# Side-chain recognition in a minibinder for an (R)-stereoselective amidase

The target was an (R)-stereoselective amidase from Bacillota.

Target sequence: MRLALLHFNLSSGPQEANLALLRRAFALAAAEGADWIITPEMALQGYFFAEKTETLNIDIQPEQLLAPINRLIARYRLTLFLGCAEQDAATGNYYNSCLVIGPAGSVLGRQRKTRSHKMGPESWVTEGDKLEPVSCPGMKAGILVCADSWFVDKARTLKDKGAEVLVAPAAWPPGEHGPGDCWERCSHATGLPVWVCNQTGNQEKLDLSQAQSVVVDGGKTLFSYSGLQQAVLLFDWDNHRRSVVSKQFKVIEVK

Starting minibinder: GVTVTGERLPAPSRRGQALYRVTARKADGSVSELEVYLDESELPAYLEWMREMLEHAEAEAAR

Computed backbone of the complex, before any changes:
Amino acid sequence: MRLALLHFNLSSGPQEANLALLRRAFALAAAEGADWIITPEMALQGYFFAEKTETLNIDIQPEQLLAPINRLIARYRLTLFLGCAEQDAATGNYYNSCLVIGPAGSVLGRQRKTRSHKMGPESWVTEGDKLEPVSCPGMKAGILVCADSWFVDKARTLKDKGAEVLVAPAAWPPGEHGPGDCWERCSHATGLPVWVCNQTGNQEKLDLSQAQSVVVDGGKTLFSYSGLQQAVLLFDWDNHRRSVVSKQFKVIEVK
Amino acid sequence: GVTVTGERLPAPSRRGQALYRVTARKADGSVSELEVYLDESELPAYLEWMREMLEHAEAEAAR
Repeated sequence: MRLALLHFNLSSGPQEANLALLRRAFALAAAEGADWIITPEMALQGYFFAEKTETLNIDIQPEQLLAPINRLIARYRLTLFLGCAEQDAATGNYYNSCLVIGPAGSVLGRQRKTRSHKMGPESWVTEGDKLEPVSCPGMKAGILVCADSWFVDKARTLKDKGAEVLVAPAAWPPGEHGPGDCWERCSHATGLPVWVCNQTGNQEKLDLSQAQSVVVDGGKTLFSYSGLQQAVLLFDWDNHRRSVVSKQFKVIEVK
Repeated sequence: GVTVTGERLPAPSRRGQALYRVTARKADGSVSELEVYLDESELPAYLEWMREMLEHAEAEAAR
């Protein structure tokens, strides 16, 4: 099984520019034989979309907004982990989510970020109230949205519910607020691999140029990528051996 | 446990935010500090977030 992590500069948006970049990335990953594509946190709208303040119009029905993406995912027979903001139509609450779109072009499941600091770029977020693995082609995936992966008990909950891998979309540069070794701690505590899709870009409020996309297995970081250069990062997982078989990312730069 | 406190520093504001020195005292007596620009209304949430992260890390180290 081949994985693609989209280490891209997405945090500023706008959504239309991010969507255009993501469409190019999906085609590129498909041409490289990817089975799964994982985006960063808030990849669709941009992590800072709400700090532009005049725009709290989040699509209430993300499936309608996503219809063009869903058709491409179905055409390429991919599984997509998409970081995005969403609004619950029943409650009106806003969530920082990861949607999982399967190879038939339908939503297989989602994870709403369960622990938000609720400040600045996340001031709009309602915390999700559950952790549920998503049954994906090949493996059942537990999703830890960014800072959820700091809290190792959340990883244990996903393992106990049958997760076989932990996927972490992020917007998280190294600093005193983490991430430190939290992904290794999650892997150590659960025995699961952890696949982290971080992002890049030098923002006035948050410099992501040193943020790392990371492959963790057996409680250890196997390899990582950081820097300002946008890239599709490819690696291979052997489902029979239940291990990462790559020694490094295949890095495909995207300008 | 972990205690986290904040002190406003006498620096010029930046985009309407003040500079704070945030100090964390961990259970083992160790102390760490950082400086951060925050709205005054955000300081209590920031201190609580930092406390929660550090307490969790200490609990995991003790397992």

All structures and binding outcomes described here came from computation, and none was measured.

## 1. L34P+A45S

Binder L34, on the third strand, lay against target E176 and H177, while A45, in the helix, touched target M119. Predicted affinity was essentially unchanged, and the starting design remained the template for further edits. Proline kept only E176 and serine still met M119, suggesting that neither position was very demanding.

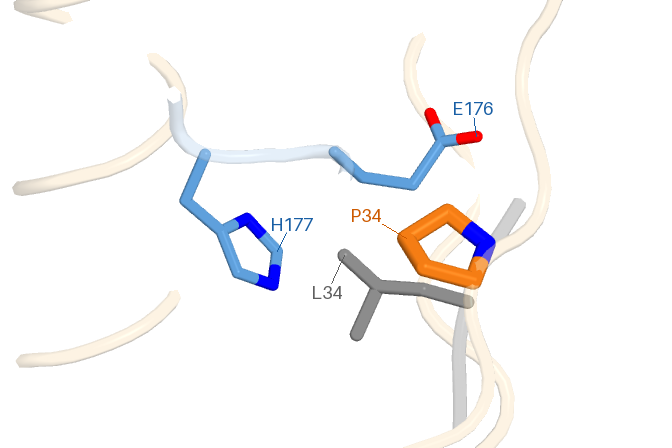
L34P near target E176 and H177, with the old side chain gray, the new one orange and target residues blue, as in every close-up. The close-ups each come from a single predicted structure, whose polar contacts are dashed; the discussion ignores those that don't recur across predictions.

## 2. E42F+W49F

In the binder's helix, E42 touched target M119 and hydrogen-bonded to the G120 backbone. W49 nestled among target R115, S116, H117, A147 and F151. The variant was a poorer predicted binder. F42 reached both old partners but could not hydrogen-bond, and F49 kept its neighbors with a smaller ring. Looser filling of that site was one possible cause.

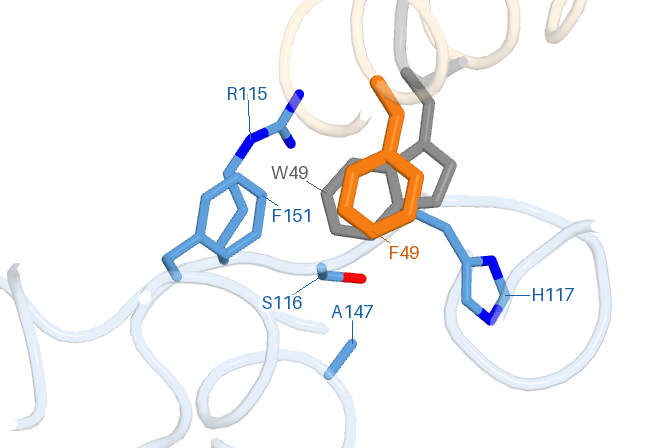
W49F among target R115, S116, H117, A147 and F151.

## 3. E33K+Y46H+E52P

Binder strand residue E33 grazed target E176. In the helix, Y46 touched target M119 and hydrogen-bonded to H177, and E52 formed a salt bridge with target R115. Predicted affinity was far lower. H46 hydrogen-bonded to target H117 and H177 but left M119, while P52 lost the bridge. Proline lacks a backbone NH and may also have distorted the helix.

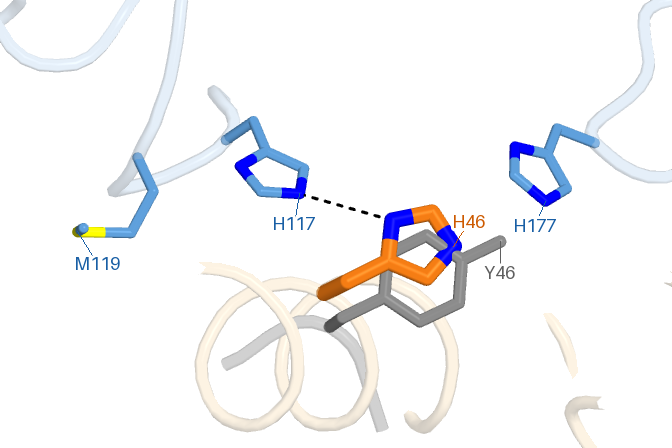
Y46H beside target H117, M119 and H177.

## 4. R15K+E33R

Binder loop residue R15 formed a salt bridge with target E204, whereas E33 only brushed target E176. Computed binding hardly moved, and the template stayed. Lysine preserved the bridge and R33 found no lasting partner, so either positive side chain apparently served at position 15.

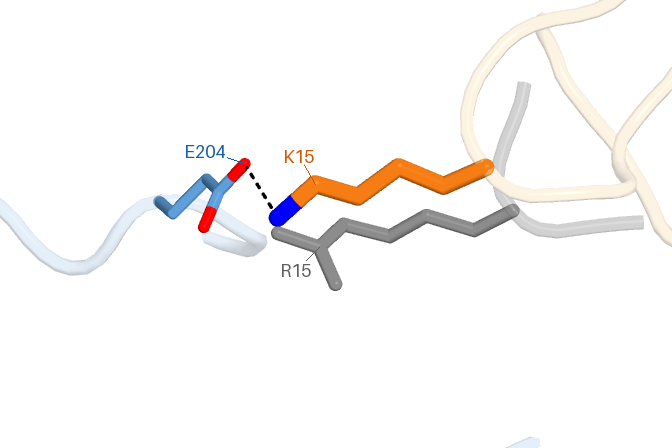
R15K opposite target E204.

## 5. E33K+E52D

These edits reversed the charge of binder E33, at the fringe of target E176, and shortened E52, the partner of target R115. The variant was neither a better nor a poorer predicted binder and was not adopted. Aspartate still bridged to R115, suggesting that charge mattered more than length there. This tolerance of E33K also pointed to the helix edits as the trouble in variant 3.

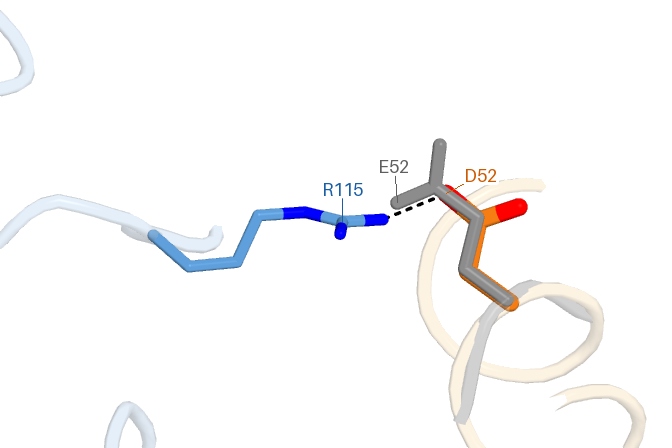
E52D next to target R115.

## 6. R15N+E42D+E60A

Binder R15 paired with target E204, and E42 met target M119 and G120. Late in the helix, E60 touched target V152 and formed a salt bridge with R156. The combination was computed to be strongly unfavorable. None of the shorter replacements held a contact, and the binder shifted position. Releasing widely spaced anchors together probably explained the loss.

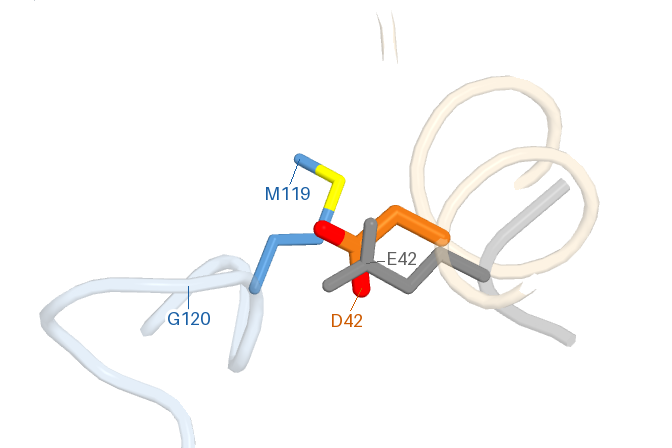
E42D near target M119 and G120.

## 7. W49F+H56P

Binder W49 occupied the site between target H117 and F151. Two helical turns later, H56 lay against target F151 and D153 and hydrogen-bonded to the V152 backbone. Predicted affinity fell steeply. No reliable binding arrangement emerged, leaving the new contacts unknown, but proline could not supply histidine's hydrogen bond and plausibly disrupted the helix.

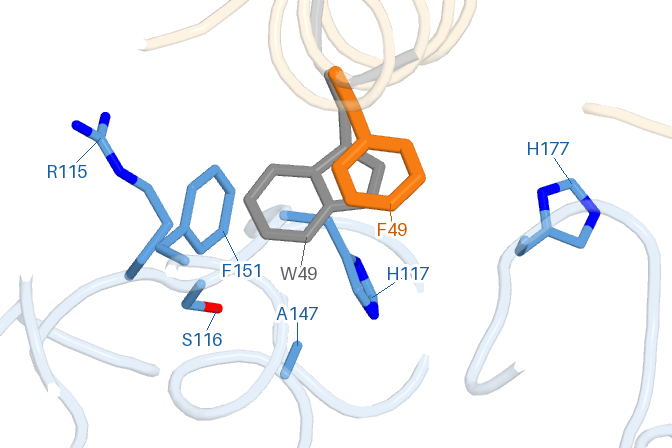
An overlay showing W49F with target R115, S116, H117, A147, F151 and H177.

## 8. E42W+W49F+H56D

Binder E42 had engaged target M119 and G120, W49 the site beside H117 and F151, and H56 the stretch from F151 to D153. The result was a poorer predicted binder. W42 extended to target P121, but F49 lost S116 and F151, and D56 retained only F151. Losses in mid-helix may have outweighed any gain, and aspartate was a doubtful neighbor for acidic target D153.

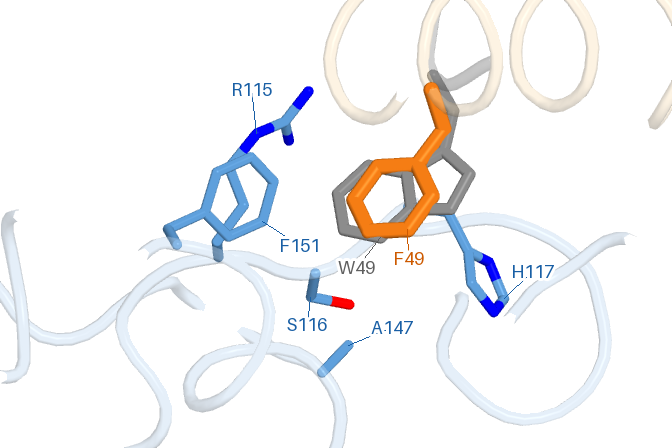
W49F with target R115, S116, H117, A147 and F151.

## 9. R15K+H56V+R63W

Binder R15 bridged to target E204, H56 hydrogen-bonded to target V152, and the terminal R63 rested against target R156 despite their like charges. Predicted affinity was much lower, and the complex could not be modelled with confidence. Because R15K had been tolerated, suspicion fell on the other edits. Valine, in particular, offers no side-chain hydrogen bond and suits helices poorly.

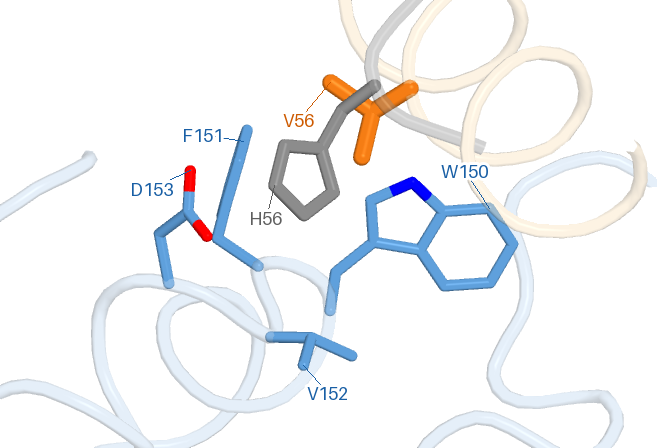
H56V near target W150, F151, V152 and D153.

## 10. L34E+Y46W+E60D

Binder L34 touched target E176 and H177, Y46 hydrogen-bonded to H177, and E60 paired with target R156. These edits were computed to be unfavorable. E34 gained hydrogen bonds to H177 and the E176 backbone, W46 added target H117 but lost tyrosine's hydrogen bond, and D60 switched to target R185. The contacts gave no clear explanation, although E34 brought a negative charge close to E176.

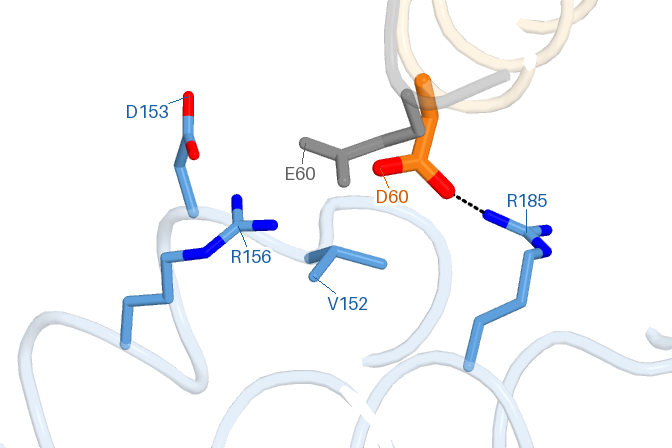
E60D among target V152, D153, R156 and R185.

## 11. E52W+M53L+R63Y

Binder E52 paired with target R115, and R63 touched target R156. M53, in mid-helix, lay against target W150 and H177 and made a backbone hydrogen bond to W150. This variant was a far poorer predicted binder, with no dependable placement on the target. Trading a salt bridge for a bulky ring at position 52 was a plausible cause, though not an isolated one.

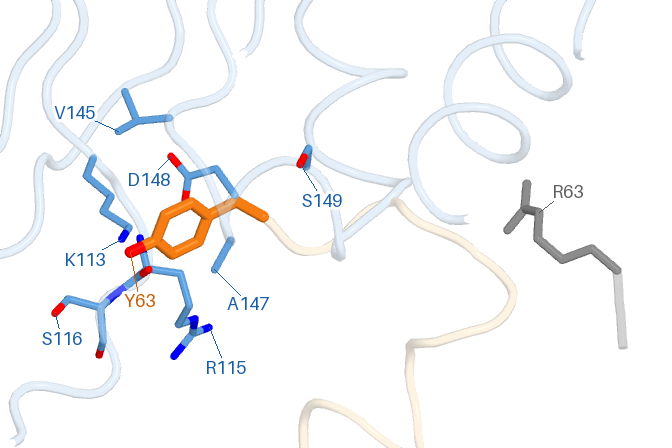
An overlay showing R63Y with target K113, R115, S116, V145, A147, D148 and S149.

## 12. S32K+E42W

Binder S32, on the third strand, had no stable partner, while E42 touched target M119 and hydrogen-bonded to G120. Predicted affinity was higher, and this variant became the template.

K32 formed a salt bridge with target E176, and W42 spread across target G120, P121 and K205. Binder D39 also paired with K205 and W49 reached target W150, although R15 lost its bridge to E204. Charge complementarity and a broad ring against the glycine-proline loop probably helped, but their shares could not be separated.

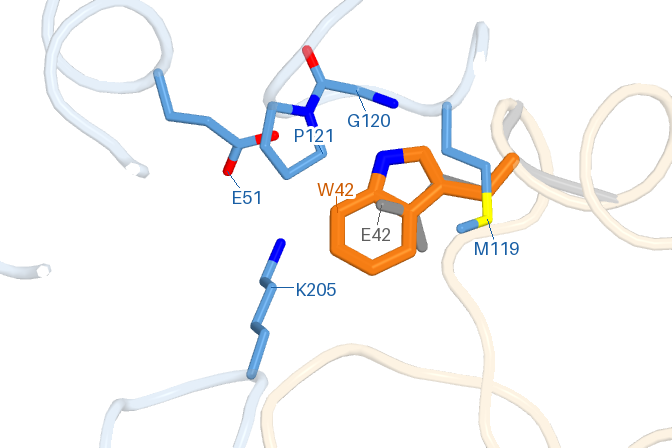
An overlay showing E42W with target E51, M119, G120, P121 and K205.

## 13. W49F+H56S+E60D

In the new template, binder W49 contacted target R115, H117, A147, W150, F151, W172 and H177, hydrogen-bonding to the H177 backbone. H56 hydrogen-bonded to target V152, and E60 paired with R156. The edits were computed to be highly unfavorable.

F49 kept only R115, H117 and A147, and S56 only F151. D60 bridged to target R156 and R185 but approached the like-charged D153. The smaller side chains at 49 and 56 apparently gave up packing and hydrogen bonds that the extra bridge could not replace.

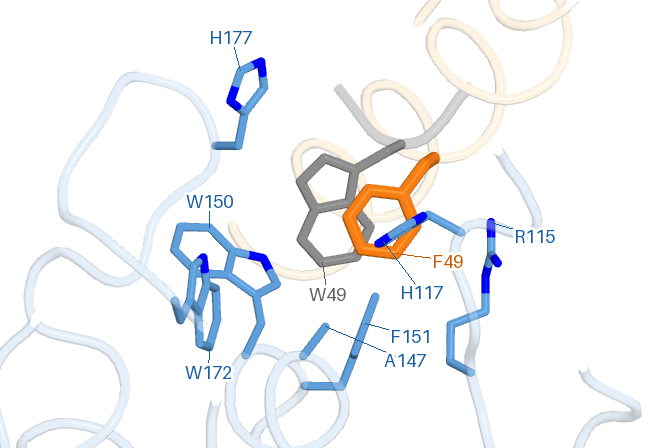
W49F amid target R115, H117, A147, W150, F151, W172 and H177.

## 14. Q17L+A45R+M53N

Binder loop residue Q17 skimmed target K205, A45 touched target M119, and M53 lay against target W150 and H177. Predicted affinity dropped sharply, and no trustworthy complex was obtained. Arginine may have crowded a site that had accepted alanine and serine, or short, polar asparagine may have covered the target's rings poorly.

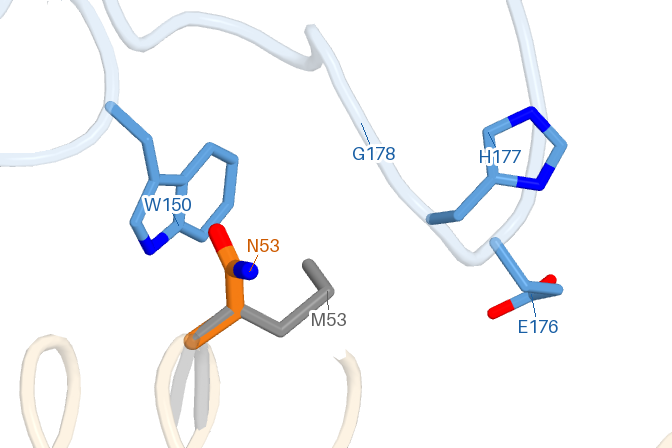
An overlay showing M53N with target W150, E176, H177 and G178.

## 15. D39G+R63P

Binder D39, in the loop before the helix, formed a salt bridge with target K205, and R63 leaned on target R156. The variant was a much poorer predicted binder. Neither replacement held the target. Binder W42 also lost K205, and H56 lost its hydrogen bond to V152, suggesting that the interface had loosened at both ends of the helix.

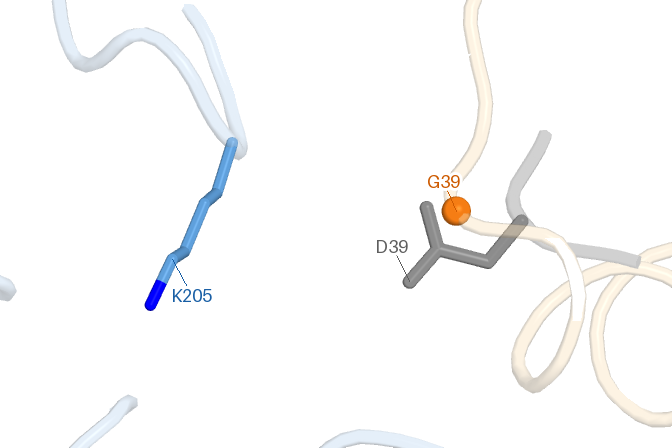
D39G near target K205.

## 16. E48V+M50H+M53L

Along the binder's helix, E48 grazed target R115, M50 touched target E176 and H177, and M53 met W150 and H177. Predicted affinity was lower. V48 had no lasting contact, H50 lost E176 but hydrogen-bonded to H177, and L53 added target F151. Elsewhere, binder W49 lost W150, and D39 and W42 no longer packed against K205. The flexible methionines may have let the helix seat better.

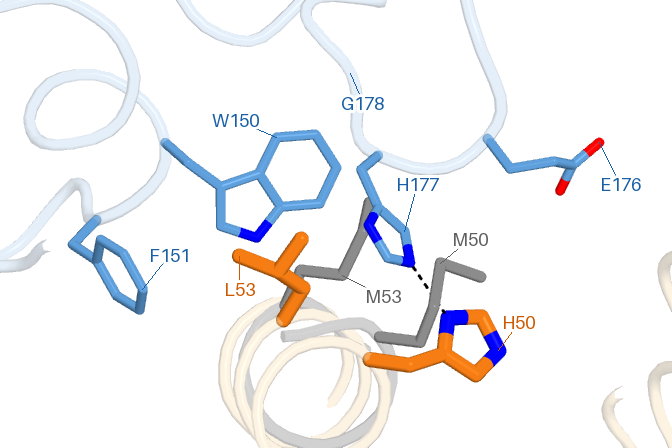
M53L and M50H near target W150, F151, E176, H177 and G178.

## 17. D39F+E48I+A57L

Binder D39 paired with target K205, E48 lay at the edge of target R115, and helix residue A57 made no consistent contact. The variant was a better predicted binder and became the template.

F39 lay against K205 without a salt bridge, I48 remained peripheral, and L57 reached target W150, while binder H56 lost D153. Added nonpolar contact was the likely benefit, though no single edit could be credited. Alongside D39G, the result suggested that position 39 needed to touch the lysine but did not need a charge.

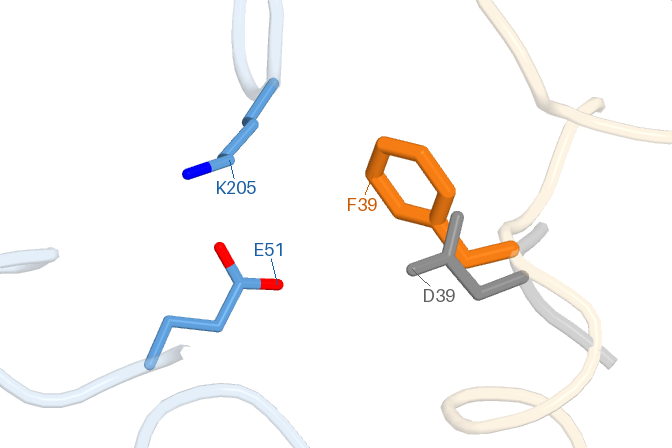
D39F beside target E51 and K205.

## The resulting design

Variant 17 was the best overall, carrying S32K+D39F+E42W+E48I+A57L. It was a far better predicted binder than the starting design, and its interface was modelled with confidence.

Final sequence: GVTVTGERLPAPSRRGQALYRVTARKADGSVKELEVYLFESWLPAYLIWMREMLEHLEAEAAR

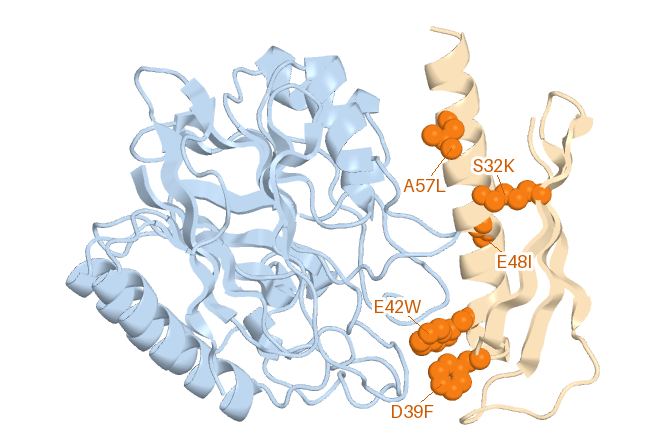
The final complex, with the target pale blue, the binder pale orange and side chains that differ from the start as orange spheres.

## What the predictions favored

The predictions favored a helix presenting large side chains to the target's rings. Binder W49 filled the site formed by target H117, A147, W150, F151, W172 and H177. M53 and L57 covered W150, Y46 and M50 met H177, and H56 combined ring packing with a hydrogen bond to the V152 backbone. Every variant replacing W49, M53 or H56 had lower predicted affinity, although each carried other edits too.

Near the start of the helix, the preferred design placed aromatic F39 against target K205 and W42 against target F48, G120 and P121, with a small residue at binder position 45 beside M119. Complementary charges lined the rim: binder K32 faced target E176, glutamate or aspartate at 52 faced R115, and E60 faced R156.

Binder positions 33 and 48 hardly engaged the target, whereas the terminal R63 was replaced only in far poorer predicted binders. The predictions argued against proline within the helix at 52 or 56, smaller side chains at 49 and 56, and removing several peripheral anchors at once.